Mutations in a nanobody against YwqN

The target was the putative NAD(P)H-dependent FMN-containing oxidoreductase YwqN: MAKNIMVVTGTVRKTGNSVMLANAFVKGARHSGNAIQKVEASNRNFSPFRDKENAWRKGKPSLIEDDFNVLAPYLHVSDVLVLASPVYFGGFSGAIKIFIDNLYAYTVEHRKRNLRFSHAILLAVARDDNPDTFVGITHEFKELCRQLGIEKMDIITVPGVHERGDIDGHEALEKARELGKTIS

The starting nanobody, numbered sequentially along its chain, was: QVQLVESGGGSVQAGGSLRLSCAASGRTKSIPLMAWFRQAPGKERENVAVIDTITGNTYYAESVKGRFTISRDNAKNTVYLQMNSLKPEDTAVYYCAAFEGDSDGQPDFGPYMYWGQGTQVTVSS

A model of the two together, with the target as the first chain:
Amino acid sequence: MAKNIMVVTGTVRKTGNSVMLANAFVKGARHSGNAIQKVEASNRNFSPFRDKENAWRKGKPSLIEDDFNVLAPYLHVSDVLVLASPVYFGGFSGAIKIFIDNLYAYTVEHRKRNLRFSHAILLAVARDDNPDTFVGITHEFKELCRQLGIEKMDIITVPGVHERGDIDGHEALEKARELGKTIS
Amino acid sequence: QVQLVESGGGSVQAGGSLRLSCAASGRTKSIPLMAWFRQAPGKERENVAVIDTITGNTYYAESVKGRFTISRDNAKNTVYLQMNSLKPEDTAVYYCAAFEGDSDGQPDFGPYMYWGQGTQVTVSS
């Protein structure tokens, strides 16, 4: 059965190792006939309470693509959540962390029932060779899943990738692709 | 580019029904998700219903669940909102929205919203 998969990436400007890992996953998931929805968090305004005026107040409906409220319809129909992030200071990139913080609204039960996520996947990369660099991001990911009621989790971590493209040829790309193929 | 045109709005007495249509044109093969929003005078725009045209997944706001049905005719690139048991509180401008995903094959392409110009629905008591 085809699944709707939301893939959230968060890099500032460059295709990085985490995006390459996400793309490998996407290739596998698409091969298995799933619907893929990609969100690049770094170019989104995810605060519904920011000070700037938006088109909603002015009656013009053409501009809300950067607002988390614009993404909520997407969330409400997605079956699988994929977070692809580099490790910054032991955690998610800032852009992805802002996305995650906005999911906090769904920790109350009546809003949690609006979500369909049954499976969450973490795809994390780090320049540090030490696997312990992933302890923090992994812990936060599991806590997110626990609070949103998502029991099925998969995690792929890739240490030792520093420069853009270092992950090219890495066995983790095939692991991500194979994981994507398993979604059905 | 995707263009969205809504139709089917109008005035109806409470308890009545209306069916809204939203015809999509342009680069429509890349639009996996479509939705209806509404905005009443003096209120914020709210999502009413969503449909994923690939998986068939739907979502309805609690205020319309059981009364409204979203559907799509993929051959016509048209989305419908069947609104039954209408209430004065449903009075609003209804907007069709389309969300572009990775269906264009662009790896960094996130969800983008396209909006129609809206159609007025007025429900009198």

Every structure and binding effect described here was predicted by computation, not measured.

Trial 1. The binder received L33→F + Y59→D + D108→S. L33 in CDR1 had rested against target Y74 and V77, Y59 in CDR2 against H76 and N114, and D108 in CDR3 had grazed K38 and E40. The variant scored far below the starting design. It had no reliable docked position, and the loss could not be assigned to one mutation.

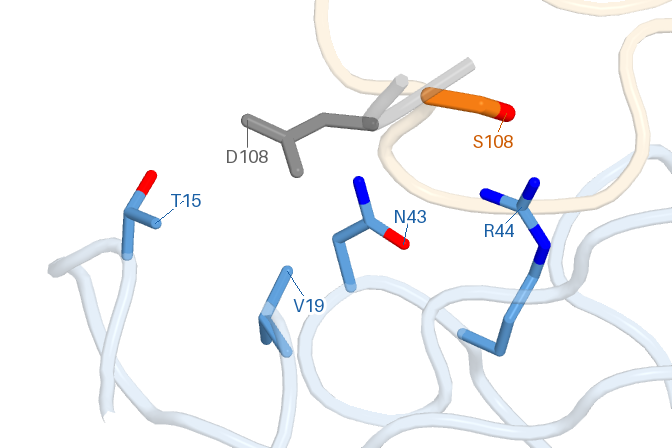
D108→S overlaid on the earlier pose near target N43 and R44, with the old side chain gray, the new one orange and target residues blue. The close-ups each come from a single predicted structure, whose polar contacts are dashed; the text counts only contacts that most of the models share.

Trial 2. N57→E + Y59→S + P111→R was applied to the starting design. Binder N57 had hydrogen-bonded to target D79, R116 and the V77 backbone, Y59 had lain against H76 and N114, and P111 had brushed R44. The modelled interface deteriorated sharply, and no dependable complex emerged. Glutamate lacks asparagine's amide donor and could repel D79, although the other mutations may also have contributed.

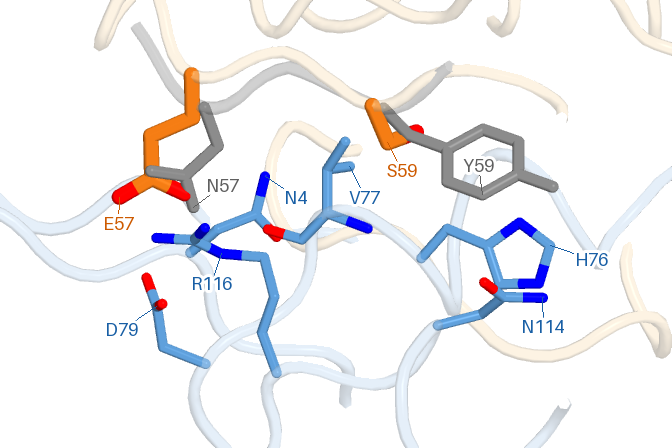
N57→E + Y59→S overlaid on the earlier pose, with target H76, V77, D79 and R116.

Trial 3. L33→W + D52→L + P111→D altered the binder's contact with target Y74 and V77, its hydrogen bond to N4 and its faint contact with R44, respectively. By the model, this variant was much less likely to bind than the starting design. Its placement was uncertain. Tryptophan may have crowded the target helix, and leucine's side chain could not hydrogen-bond to N4.

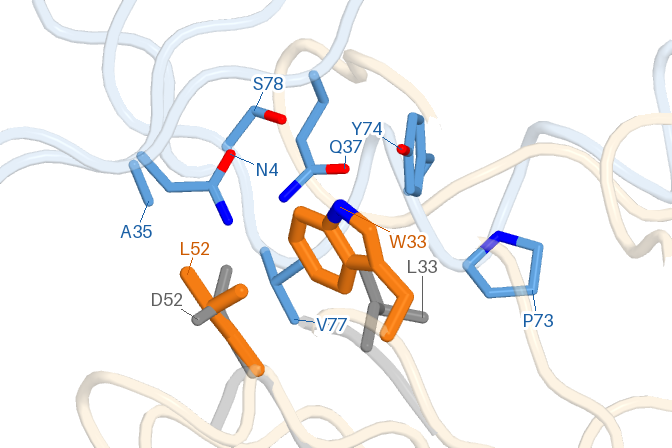
L33→W + D52→L overlaid on the earlier pose, with target N4, Y74 and V77.

Trial 4. The mutations were I54→E + F99→Y + P107→Y. Binder I54 had touched target A35, F99 had covered V70, P73 and Y74, and P107 had just reached K38. The combination was predicted to impair binding severely, so the starting design was kept. No credible pose was found. Adding polar groups at two largely nonpolar contacts was one possible cause.

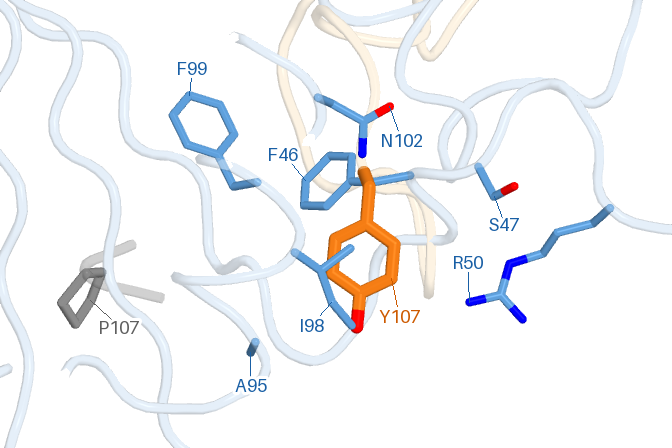
P107→Y overlaid on the earlier pose, with target F46, S47, R50 and I98.

Trial 5. L33→H alone replaced the binder leucine lying against target Y74 and V77. The modelled interaction became far weaker than in the starting design, with no settled binding position. This mutation therefore sufficed to disrupt the model. Together with the phenylalanine and tryptophan variants, it suggested that the site accommodates an aliphatic side chain better than a rigid ring.

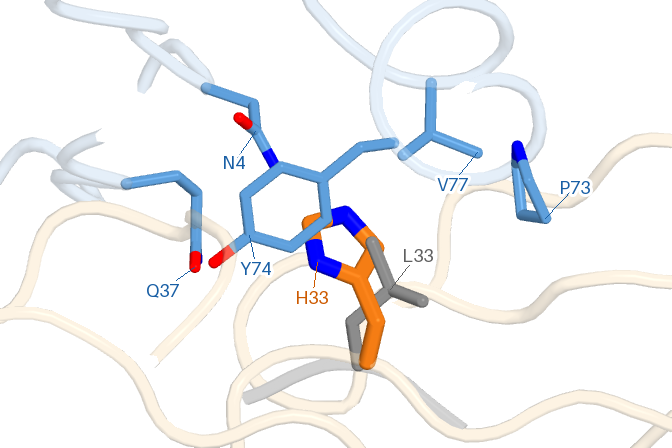
L33→H overlaid on the earlier pose, with target P73, Y74 and V77.

Trial 6. P107→G removed a CDR3 proline that had only skimmed target K38. The variant scored above the starting design and became the best design so far. G107 remained marginal to the interface, but binder N57 gained a hydrogen bond to target N4, and the backbone of binder E100 gained one to Y74. The benefit was probably indirect, with glycine's flexibility letting the loop settle against the target.

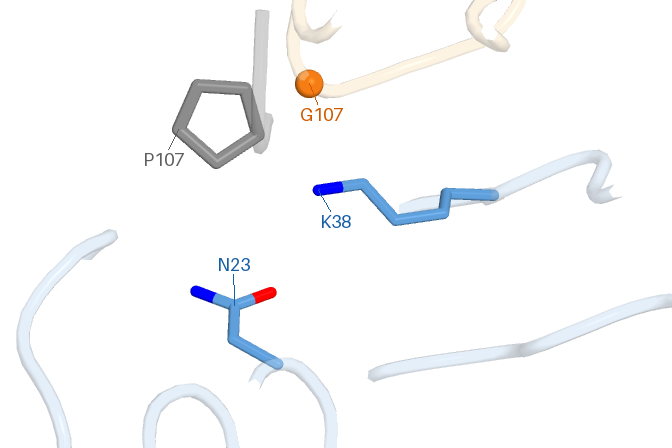
P107→G, with target N23 and K38.

Trial 7. G101→T added a side chain at a CDR3 position that had lightly touched target Q37 and Y74. The modelled interaction became weaker than in the best design so far. T101 now pressed against Y74, but the backbone bond from binder E100 to that tyrosine disappeared. The branched threonine may have restricted a backbone shape that glycine allowed.

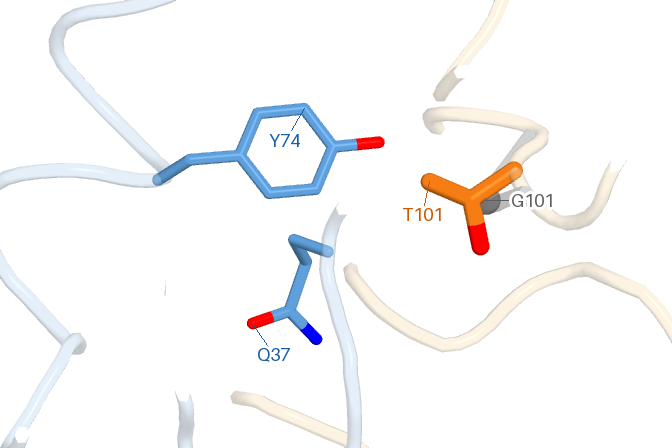
G101→T, with target Q37 and Y74.

Trial 8. The binder received L33→F + I54→V + D102→V. L33 had contacted target P73 and Y74, I54 had met A35, and D102 had lain at the fringe of R30 and I36–K38. The variant scored far below the best design so far and could not be placed reliably. This fitted the earlier results for rings at position 33, leaving the effect of either valine unknown.

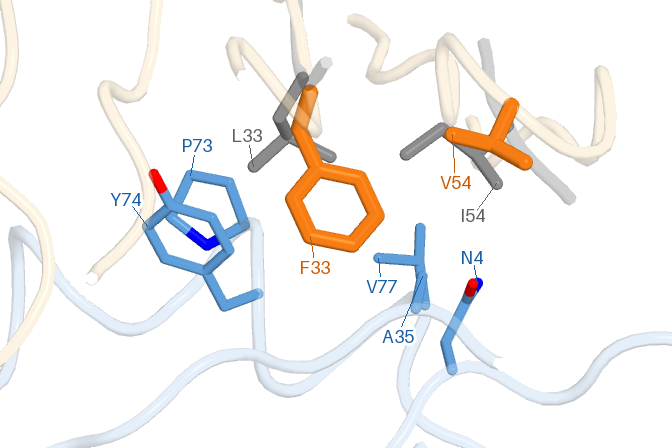
L33→F + I54→V, with target A35, P73, Y74 and V77.

Trial 9. F99→H + G107→A + G110→S changed three CDR3 residues. F99 had covered target P73 and Y74, with a backbone hydrogen bond to the latter, while G107 and G110 had grazed K38 and R44, respectively. The modelled interface deteriorated greatly, leaving no trustworthy pose, and the variant was dropped. A more polar ring at 99 or a loop stiffened by losing two glycines could have been responsible.

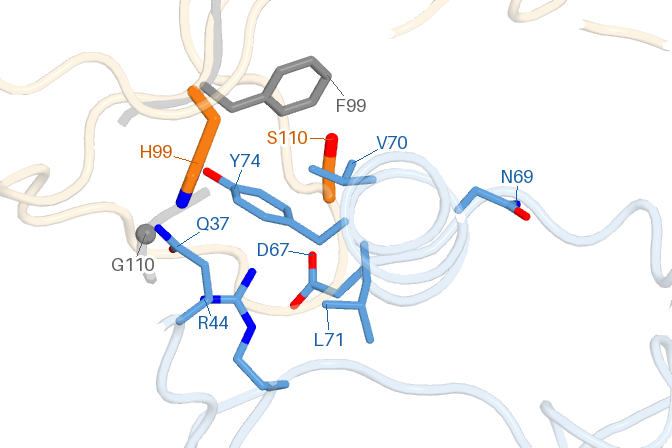
F99→H + G110→S overlaid on the earlier pose, with target R44, V70, L71 and Y74.

Trial 10. D104→E + G110→F + Y112→L also lay within CDR3. D104 had been in slight contact with target R30 and G110 with R44, whereas Y112 had no consistent partner. The set was predicted to improve binding and became the best design so far. F110 nestled against target R44, D67, V70 and L71, and the E104 backbone hydrogen-bonded to R30. L112 stayed clear of the target, and binder E100 lost its bond to Y74. Burial of the new aromatic ring was a plausible source of the gain, though it was not tested alone.

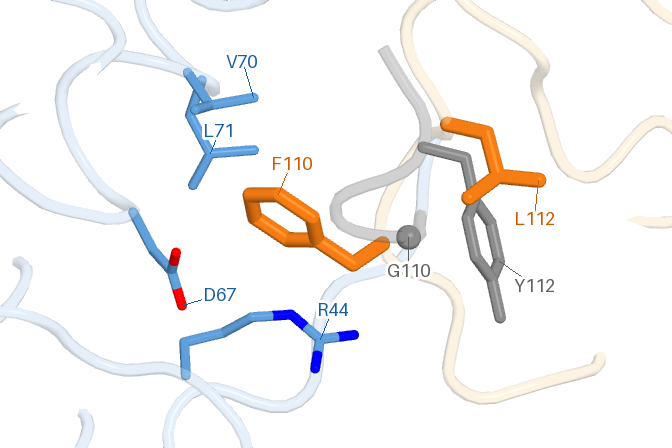
G110→F + Y112→L, with target R44, D67, V70 and L71.

Trial 11. The mutations were Y59→F + D108→M + F109→I. Binder Y59 had lain against target H76 and N114. D108 had formed a salt bridge with R44 and hydrogen bonds to N43 and the E40 backbone, and the F109 backbone had bonded to K38 and R44. Predicted binding was essentially unchanged, and the best design so far was retained. F59 kept both contacts, suggesting that the tyrosine hydroxyl was dispensable. M108 leaned on N43 and I109 made only glancing contacts, so the lost polar bonds apparently mattered little or were offset.

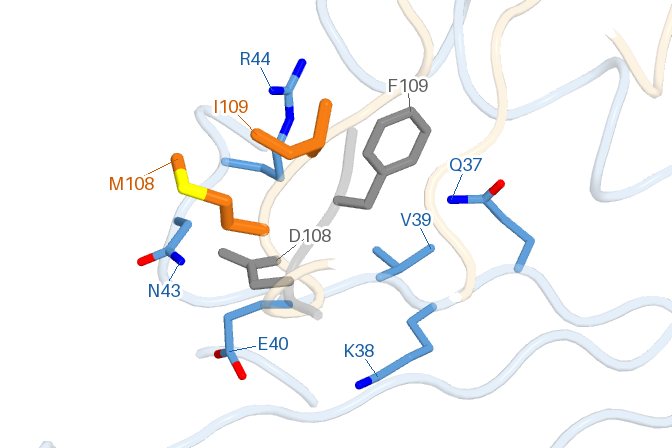
D108→M + F109→I, with target K38, E40, N43 and R44.

Trial 12. D52→E + I54→G + F99→L altered the binder's hydrogen bond to target N4 and its packing against A35 and against P73 and Y74, respectively. The variant was far less likely to bind, by the model, than the best design so far. E52 met V77 instead of N4, G54 had no stable partner, and L99 kept only Y74, although binder F37 gained contact with P73. Binder T55 and N57 lost their bonds to N4, and T55 also left A2. CDR2's loosened hold on the target's N-terminal strand probably contributed.

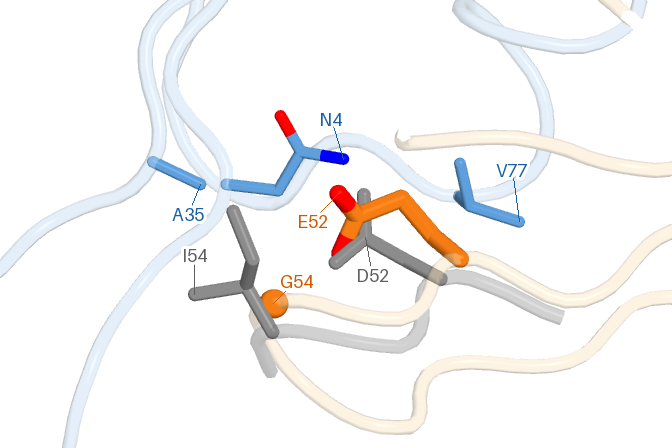
D52→E + I54→G, with target N4, A35 and V77.

Trial 13. S103→P replaced a CDR3 serine whose backbone had hydrogen-bonded to target R30. It scored below the best design so far. P103 only brushed R30, and binder F109 lost its backbone bond to K38, although L33 gained contact with V77. Proline restricts backbone angles and lacks an amide hydrogen, either of which could have unsettled the loop.

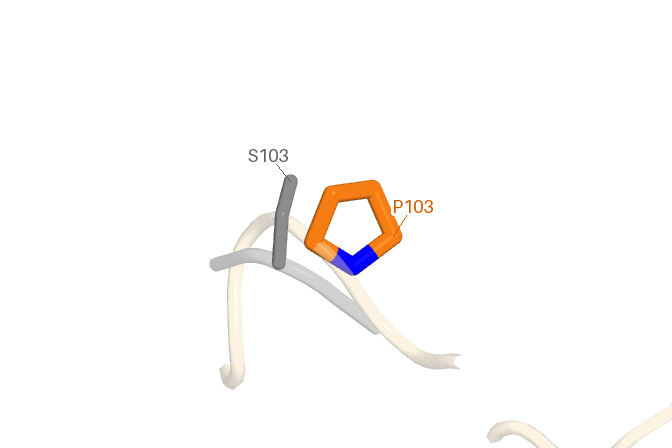
S103→P, with no target residue near enough to be drawn.

Trial 14. D108→E lengthened the binder side chain that had engaged target E40, N43 and R44. The modelled interaction became weaker, and the mutation was not kept. E108 held only N43, and binder F109 lost its backbone bond to K38 while G105 gained one. The longer acid may have fitted poorly, but similar losses were tolerated in trial 11, so the contacts did not fully explain the result.

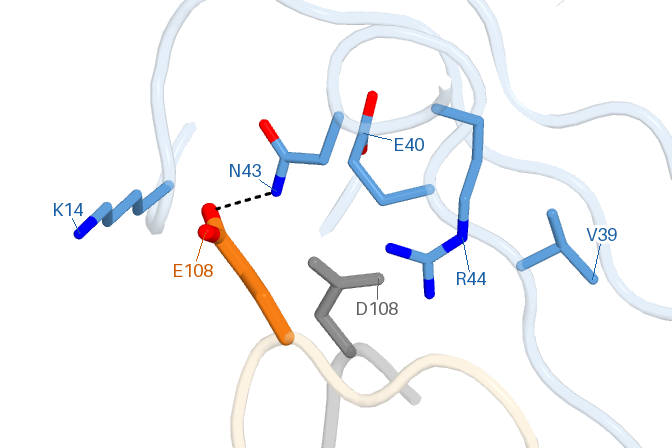
D108→E, with target E40, N43 and R44.

Trial 15. The binder received L33→V + D52→S + D102→L. L33 had rested on target Y74, D52 had hydrogen-bonded to N4, and D102 had scarcely reached I36 and Q37. The modelled interface improved, making this the best design so far. The pose shifted, and L102 settled among target Q37, V39, L71 and Y74, with a backbone bond to Q37. V33 kept Y74, while S52 kept the N4 bond and also touched V77. Binder P32 gained Q37 and E100 regained its Y74 bond, whereas N57 lost its N4 bond and D108 its R44 salt bridge and E40 packing. Exchanging a charge for leucine in a largely nonpolar groove probably helped, but no mutation was isolated.

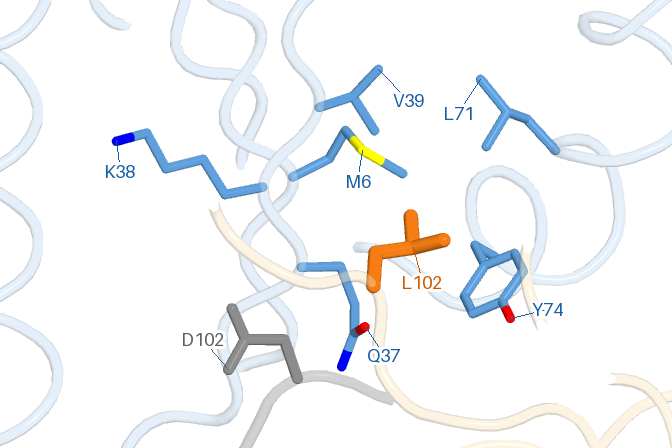
D102→L, with the old binder overlaid on the new pose, beside target Q37, V39, L71 and Y74.

The best design overall scored far above the start and had a confidently predicted interface. It carried L33→V + D52→S + D102→L + D104→E + P107→G + G110→F + Y112→L: QVQLVESGGGSVQAGGSLRLSCAASGRTKSIPVMAWFRQAPGKERENVAVISTITGNTYYAESVKGRFTISRDNAKNTVYLQMNSLKPEDTAVYYCAAFEGLSEGQGDFFPLMYWGQGTQVTVSS

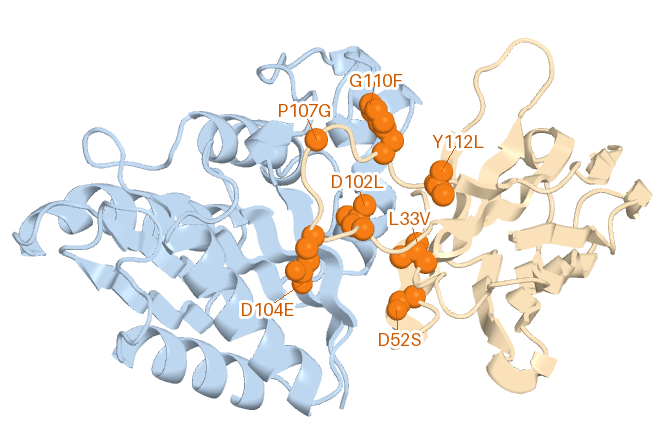
The final complex, with the target pale blue, the binder pale orange and side chains that differ from the start as orange spheres.

The predictions favored nonpolar coverage of the target's helical surface from D67 to V77. Binder V33, V50 and F99 covered P73, Y74 and V77 between them, L102 reached between this surface and the Q37–V39 strand, and F110 and P111 finally lay against D67 and V70. Position 33 suited a compact aliphatic residue. Phenylalanine appeared preferable at 99, although its replacements were only tested in combinations.

Around this patch, the predictions favored short polar side chains in CDR2: S52 and T55 for target N4, and N57 for D79, R116 and the V77 backbone. Binder I54 and Y59 supplied packing against A35 and H76. In CDR3, acidic E104 paired with target R30, and glycine was preferred at 101 and 107. The models argued against rings at 33, threonine at 101, proline at 103 and glutamate at 108 and, less conclusively, against changes that loosened CDR2 from target N4 and A35.